The starting design was a nanobody directed at a MmcQ/YjbR family DNA-binding protein from Paracoccus. All structures and outcomes described here were computed, and none was measured in an experiment.

Target sequence: MTPPLKQDLVSAKRDWHFHSMSRELVNDLCARQPGAAWSDPWGEGHDCWKVGGKIFALIGAASETVSVKTASPEMAELLIQTGVAERAKYLHRSWVAVPLDSAPDELLHRIRASYKLIRDKLPKRLRDGLELS

Starting nanobody: QVQLQESGGGLVQPGGSLRLSCAASGRTSNIYSASWFRQAPGKEREFVAVAFVKSGSTFYADSVQGRFTVSRDDAKNTVYLQMNSLKPEDTAVYYCAILVIRPDGTTQYYWGQGTQVTVSA

Backbone model:
Amino acid sequence: MTPPLKQDLVSAKRDWHFHSMSRELVNDLCARQPGAAWSDPWGEGHDCWKVGGKIFALIGAASETVSVKTASPEMAELLIQTGVAERAKYLHRSWVAVPLDSAPDELLHRIRASYKLIRDKLPKRLRDGLELS
Amino acid sequence: QVQLQESGGGLVQPGGSLRLSCAASGRTSNIYSASWFRQAPGKEREFVAVAFVKSGSTFYADSVQGRFTVSRDDAKNTVYLQMNSLKPEDTAVYYCAILVIRPDGTTQYYWGQGTQVTVSA
């Protein structure tokens, strides 16, 4: 069973090293968004990212995914069906959970898309104070 | 609150090496990450490398993996980018950036002025 062994070795290495680096990388990507604010609302190691008081990205305490908003429930289903993301628990059906070990460009794209969707619904006064990234 | 000063850029032949430095001054507490970006003429600014303060981990764009090394000297509040095996496509203005995430949740991203790297064919 050579293929399962190779896959197991790669998965174990990615889980240990990439999960640690990927969480920090995702937090870095979220923090770069104009007006982004971090919080840990339960004090348990969550990373909650907001703009204008609204969440655009969330990483659970022991999570291996970042939850982000998509344009629609239909877009979310497409991303799930194609294997890009998973269903985001406890969030509206337009949200998905993207693996933290996804390619950095994919993570950035999903974070920016979520940020823009949330930002665009803020009152104009708040939006005018934000810089497009 | 934080000022960044890049240095070490210049003209180099393909295959050569350069070491960029980025000195941080001011209020340097709560640094989350230090990173390098670059922008070639007519192109969008792109990620190059990042070093995370807490874990010491580093991460690189695919295009520079194995050739570039980002490092930090905490005593000098300085971030370095060692660039080896340089190629003409590495020609760009290189920017360092520092991300601060404070305990109250506020974030601030600081950019340097940029330093030119030119790799002539």
């Amino acid at each position: 069973m050579t293929p399962p062994l190779k896959q197991d070795l790669v998965s174990a290495k990615r889980d240990w090293h990439f999960h640690s680096m990927s969480r920090e990388l995702v937090n870095d990507l979220c923090a770069r968004q104009p007006g982004a604010a971090w919080s840990d609302p339960w004090g348990e190691g969550h990373d909650c990212w907001k703009v204008g008081g609204k969440i655009f990205a969330l990483i659970g305490a022991a999570s291996e995914t970042v939850s982000v908003k998509t344009a629609s429930p239909e877009m979310a289903e497409l991303l799930i069906q194609t294997g890009v993301a998973e269903r985001a628990k406890y969030l509206h059906r337009s949200w998905v959970a993207v693996p933290l070990d996804s390619a950095p460009d994919e993570l950035l794209h999903r974070i920016r898309a979520s940020y823009k969707l949330i930002r665009d619904k803020l009152p104009k006064r708040l939006r005018d104070g934000l810089e497009l990234s | 609150q934080v000022q960044l000063q890049e240095s070490g850029g210049g003209l180099v032949q393909p295959g050569g090496s350069l070491r960029l430095s980025c000195a941080a001054s001011g209020r340097t507490s709560n640094i989350y990450s230090a990173s390098w970006f670059r922008q070639a003429p007519g192109k969008e600014r792109e990620f190059v490398a990042v070093a995370f303060v807490k874990s010491g981990s580093t991460f690189y764009a695919d295009s520079v993996q194995g050739r570039f090394t980002v490092s930090r000297d905490d005593a000098k509040n300085t971030v370095y980018l060692q660039m080896n095996s340089l190629k003409p496509e590495d020609t760009a203005v290189y920017y360092c950036a520092i991300l601060v995430i404070r305990p109250d949740g506020t974030t601030q991203y600081y950019w340097g002025q940029g330093t030119q790297v030119t790799v002539s064919a």

Residues are numbered sequentially along each chain, not by an antibody scheme. The binder sat across a target helix. In CDR1, Tyr32 lay against target Glu24 and Asn27, and Ser33 hydrogen-bonded to Asp28. In CDR2, Phe52 covered target Glu24, Leu25 and Asp28, while Phe59 met Met21, Leu25 and Pro104. CDR3 reached the neighbouring strands, where Ile101 touched target Trp38 and Trp49. Each candidate was made from, and compared with, the best design so far, called the incumbent.

The predicted effect of S57A was weaker binding. Alanine kept this CDR2 position in contact with target Met21, but the binder shifted, and its Gly105 lost a backbone hydrogen bond to target Trp38. The local contacts did not explain why removing a hydroxyl moved the binder.

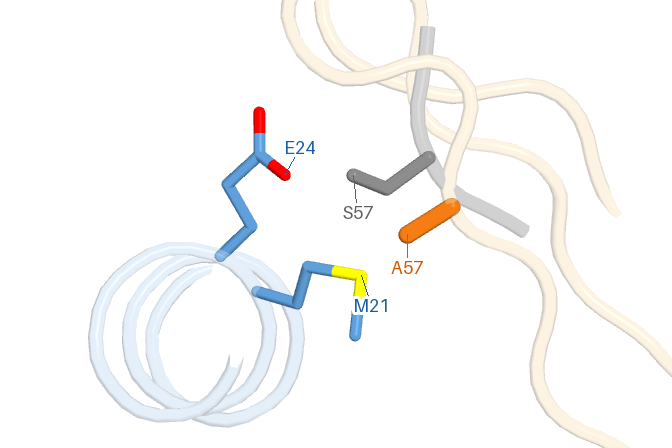
S57A beside target Met21 and Glu24, with the old side chain in gray, the new one in orange and target residues in blue. In every panel, a dashed line is a polar contact in that particular model; the text goes by what most predictions agree on, which may be fewer bonds.

Carrying F52Y+G105R+Y109I, the binder formed a predicted interaction far weaker than that of the incumbent. The mutations added a hydroxyl to the ring covering the helix, put a long cation at the CDR3 glycine, and removed the tyrosine lying against target Arg32. The candidate could not be placed reliably, so no new contacts could be read and no single mutation blamed.

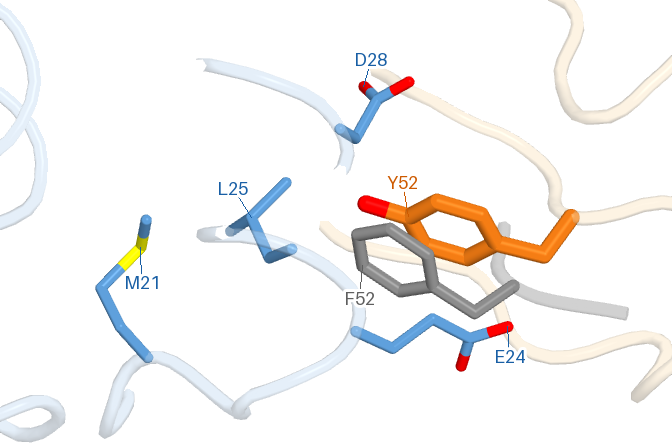
F52Y with target Met21, Glu24, Leu25 and Asp28.

The S55G+F59Y+G105L variant was expected to lose much of its affinity. It removed the serine hydroxyl that bonded to target Glu24, made the ring at 59 more polar in a hydrophobic patch, and enlarged the glycine facing target Trp38. Any of these could have contributed, and the modelled pose was too uncertain to distinguish them.

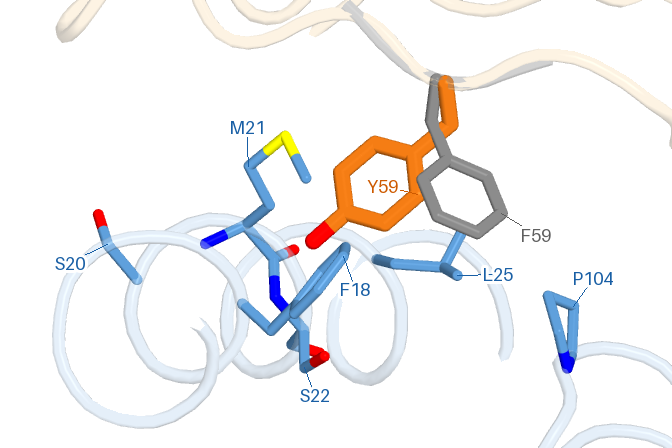
F59Y near target Met21, Leu25 and Pro104, with the variant laid onto the earlier design's pose.

Computed affinity following G105W+T107E+Y109Q turned out far lower, again without a dependable pose. In the incumbent, Thr107 of CDR3 bonded to the backbone of target Ala36 and rested on Trp49. A charged glutamate may have suited that site poorly, although its effect could not be separated from those of the flanking mutations. The starting design remained the incumbent.

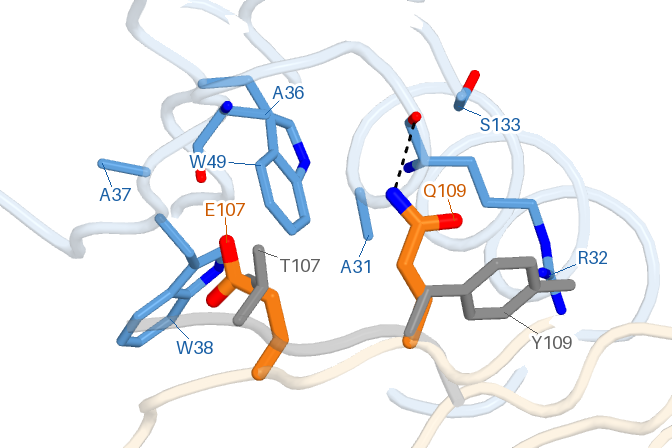
T107E and Y109Q with target Ala31, Arg32, Ala36, Trp38 and Trp49.

Carrying F52L+G105R+Y109N, the binder was predicted to bind better than the incumbent and replaced it. Leu52 covered the same helix residues as phenylalanine, Asn109 hydrogen-bonded to target Arg32 where tyrosine had packed, and Arg105 leaned on target Trp38 without the backbone bond. The pose shifted: binder Ser35 gained a bond to target Arg32, Tyr32 moved its bond from target Asn27 to the Glu24 backbone, and Ile101 left target Trp49. Smaller residues at 52 and 109 may have let the binder settle more favorably on the helix.

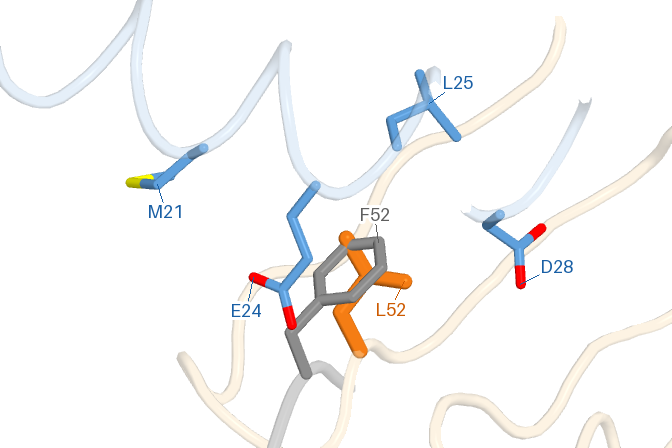
F52L with target Met21, Glu24, Leu25 and Asp28.

Y32N made predicted binding neither stronger nor weaker, and it was not kept. The CDR1 tyrosine had touched target Glu24, Asn27 and Asp28, whereas asparagine found no lasting partner. Binder Thr107 also lost contact with target Trp49. The tyrosine therefore seemed to contribute less than its broad footprint suggested.

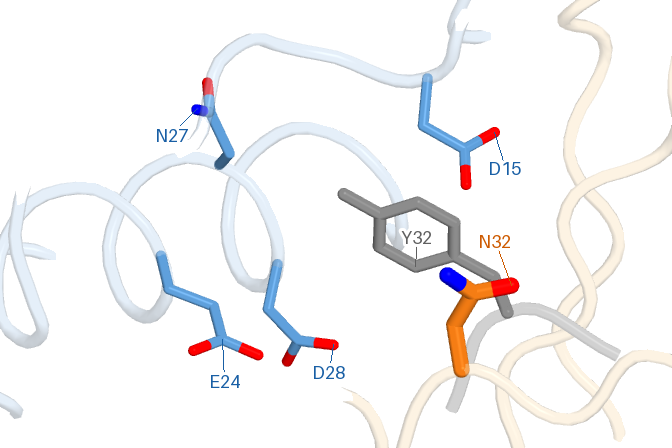
Y32N with target Asp15, Glu24, Asn27 and Asp28.

The R105G variant was predicted to gain affinity and became the incumbent. Restoring glycine recovered the backbone hydrogen bond with target Trp38 and returned binder Ile101 to target Trp49. The backbone of framework Asp62 also bonded to target Asp105. Main-chain pairing apparently served this site better than arginine packing did. The reversal placed the earlier gain with F52L+Y109N, although their separate shares remained unknown.

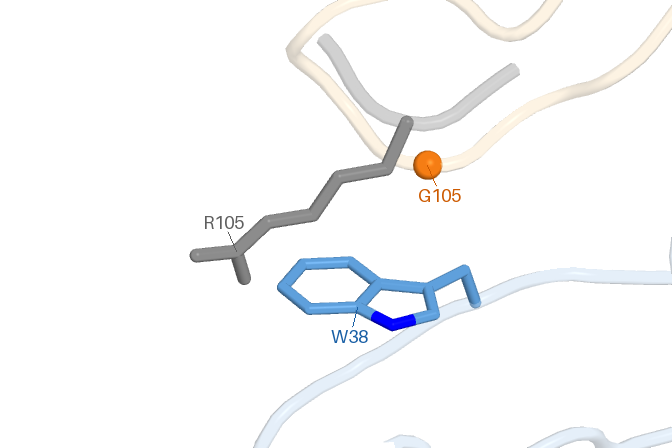
R105G beside target Trp38.

Modelled affinity following L52M was essentially unchanged, and leucine was retained. Methionine covered the same target residues, Glu24, Leu25 and Asp28. Binder Phe59 gained contact with target Ser22, while Lys54 and Asp62 lost their backbone bonds to the target. The site appeared to accept either aliphatic side chain.

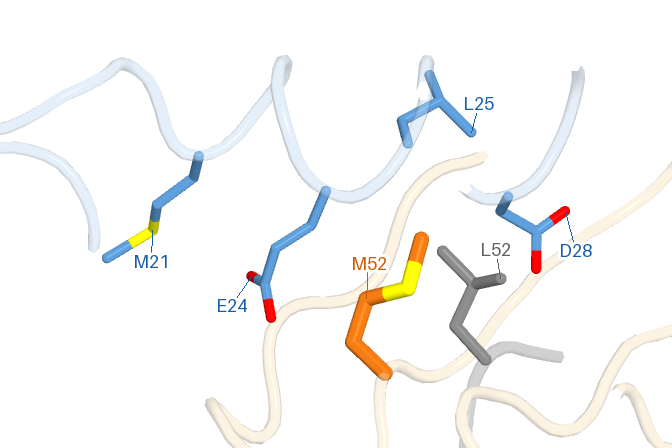
L52M with target Met21, Glu24, Leu25 and Asp28.

Carrying G105P, the binder was expected to bind far worse than the incumbent. Proline, which has no backbone NH, made no stable contact where glycine had paired with target Trp38. Binder Tyr32, Leu99 and Ile101 each lost some packing on the helix, although Asn109 gained a bond to target Arg32. Arginine had also forfeited the Trp38 bond at a smaller cost, so proline's rigid ring probably disturbed the loop as well.

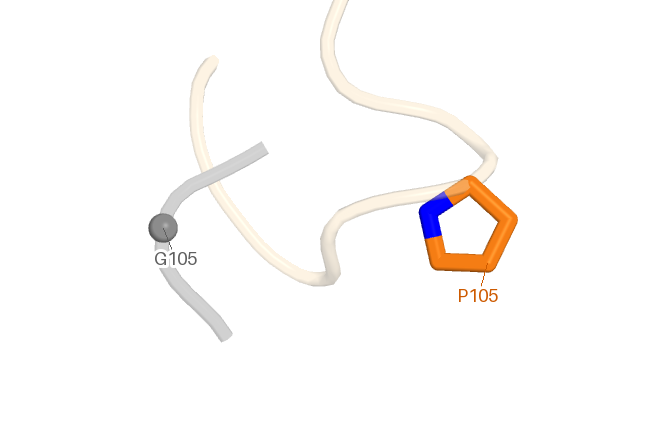
G105P, with the old binder laid onto the new pose and no target residue close enough to be drawn.

The expected effect of Y32W+V53L+G105S was that binding weakened. Trp32 only grazed target Asp28, and Leu53 in CDR2 lost valine's marginal contact with Glu24. Ser105 kept the backbone bond to target Trp38 and packed against it, so that pairing did not strictly require glycine. Elsewhere, binder Leu52 lost target Leu25, and framework Glu46 approached the like-charged target Asp105. The loss could not be assigned to one mutation.

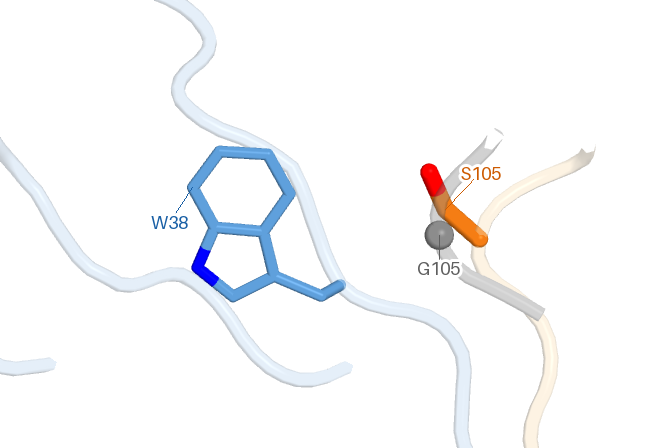
G105S beside target Trp38.

The S55N variant was predicted to lose affinity. Ser55 had held target Glu24 through both its backbone and its hydroxyl, whereas the longer asparagine merely brushed Met21 and Glu24. Binder Lys54 traded its backbone bond to Glu24 for a salt bridge, and Leu52 lost target Leu25. A close fit of CDR2 around the carboxylate seemed to matter more than the added charge pair.

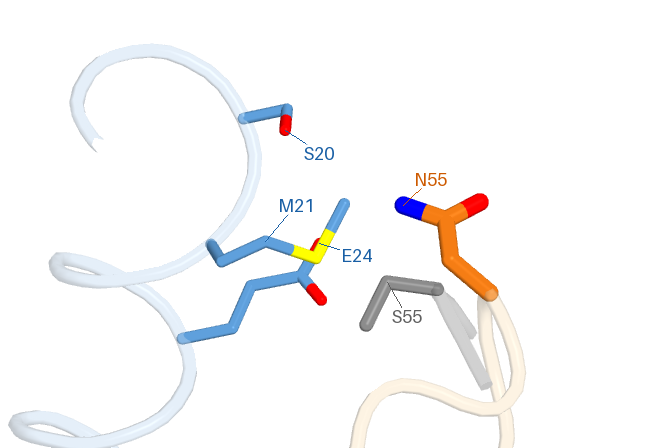
S55N with target Ser20, Met21 and Glu24.

Predicted affinity following L52K turned out far lower. Although target Glu24 and Asp28 offered opposite charges, lysine hardly reached them and gave up leucine's contact with Leu25. The binder shifted, and its Tyr32 came away from target Glu24 and Asn27. Together with the tolerance of methionine, this suggested that position 52 needed nonpolar packing despite its acidic surroundings.

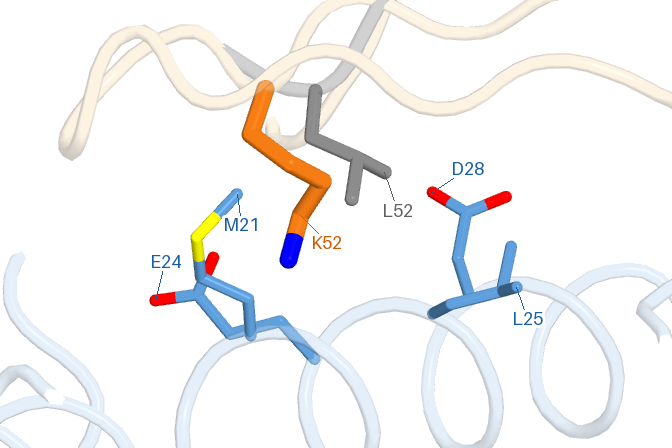
L52K with target Met21, Glu24, Leu25 and Asp28.

Carrying V50I+D104P+T107L, the binder formed a modelled interaction weaker than that of the incumbent. Ile50 in CDR2 packed more fully on target Leu25 and Asp28, but neighbouring Leu52 lost Asp28. In CDR3, proline gave up the faint contact that aspartate had made with target Trp38. Leu107 still touched target Ala31 and Trp49 but lacked the hydroxyl that had bonded to the backbones of Ala31 and Ala36. That was a plausible cost, though not one tested alone.

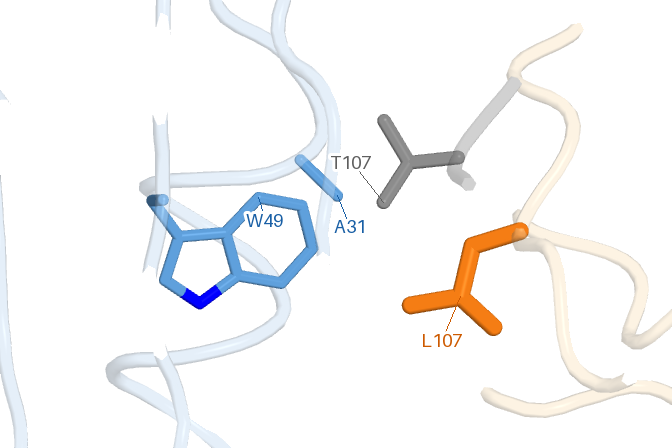
T107L with target Ala31 and Trp49, the old binder laid onto the new pose.

The Y32R variant was expected to lose affinity. The arginine made no persistent contact in place of those the tyrosine had with target Glu24, Asn27 and Asp28, and binder Asp62 lost its bond to target Asp105. Because asparagine had shed the same tyrosine contacts without penalty in an earlier incumbent, arginine's charge or length may have carried a cost of its own.

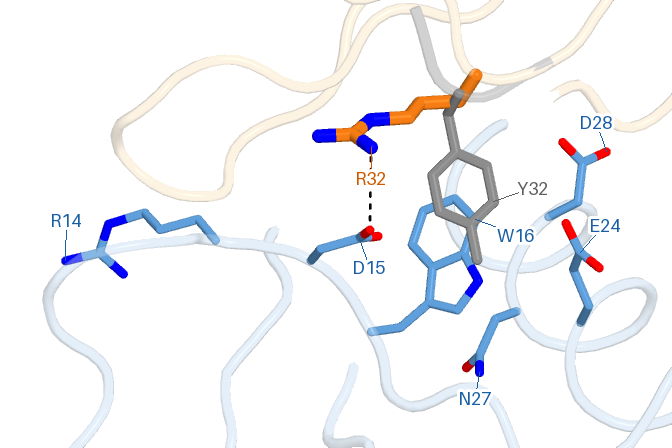
Y32R with target Arg14, Asp15, Trp16, Glu24, Asn27 and Asp28.

Computed affinity following S57A, now made in the F52L+Y109N background, turned out higher, and the mutation was kept. Alanine touched target Met21 as serine had, and no other contact changed. A methyl group may suit the nonpolar methionine, but this alone could not explain why the same mutation had been unfavorable in the starting design. There the pose had shifted and the Trp38 bond had broken, whereas here both held, suggesting that the benefit depended on the rest of the interface.

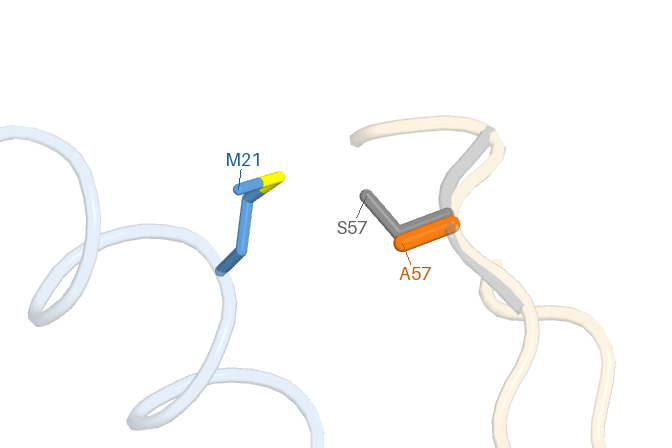
S57A beside target Met21.

Carrying T107S, the binder was predicted to bind much like the incumbent, which stayed in place. Serine kept the packing on target Ala31 and the bond to its backbone but lost Ala36 and Trp49, and binder Ile101 also left Trp49. A small hydroxyl-bearing residue anchored at Ala31 appeared sufficient.

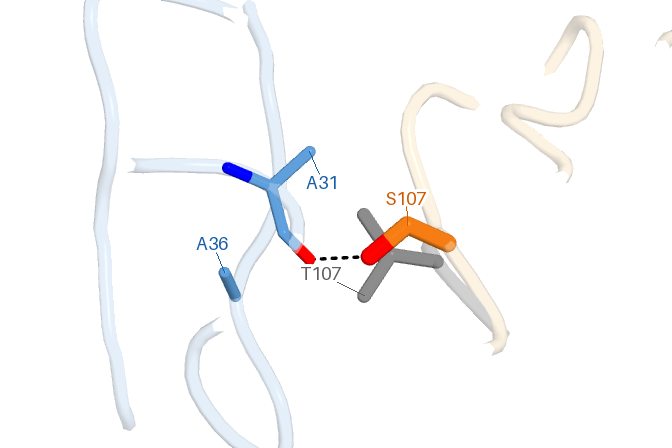
T107S with target Ala31 and Ala36, the old binder laid onto the new pose.

The best design overall carried F52L+S57A+Y109N. Its interface was modelled with confidence, and its predicted binding was far better than that of the starting nanobody.

Final sequence: QVQLQESGGGLVQPGGSLRLSCAASGRTSNIYSASWFRQAPGKEREFVAVALVKSGATFYADSVQGRFTVSRDDAKNTVYLQMNSLKPEDTAVYYCAILVIRPDGTTQNYWGQGTQVTVSA

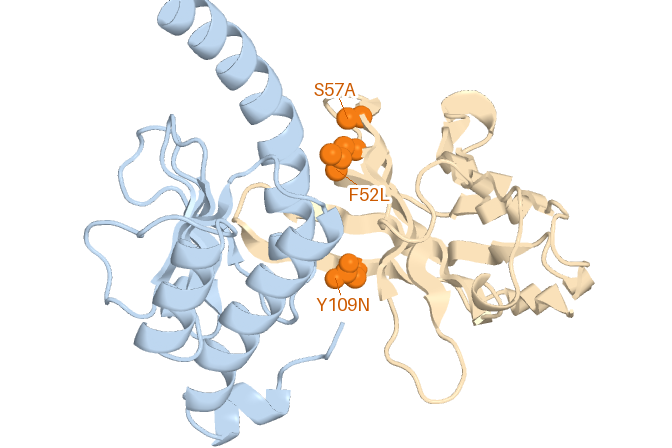
The whole final complex, with the target in pale blue, the binder in pale orange and the side chains that differ from the start as orange spheres.

The predictions favored a binder that combined nonpolar packing on the target helix with closely fitted hydrogen bonds. Binder position 52 did best with leucine or methionine over target Glu24, Leu25 and Asp28, beside Phe59 on the Met21 and Leu25 patch. Alanine at 57 helped once Leu52 and Asn109 were present. Serine at 55 held target Glu24, while Ser33, Ser35 and Asn109 supplied polar partners for target Arg32. At the strands, the preferred CDR3 had glycine at 105, paired with the backbone of target Trp38, and threonine or serine at 107, bonded to the backbone of Ala31. Binder position 32 accepted tyrosine or asparagine.

The predictions most clearly disfavored lysine at 52 and proline at 105, followed by asparagine at 55 and arginine at 32 or 105. Although the target helix presented acidic residues, the positive side chains placed against it lowered expected affinity, and the favored partners for its carboxylates were serine hydroxyls and the binder's own backbone.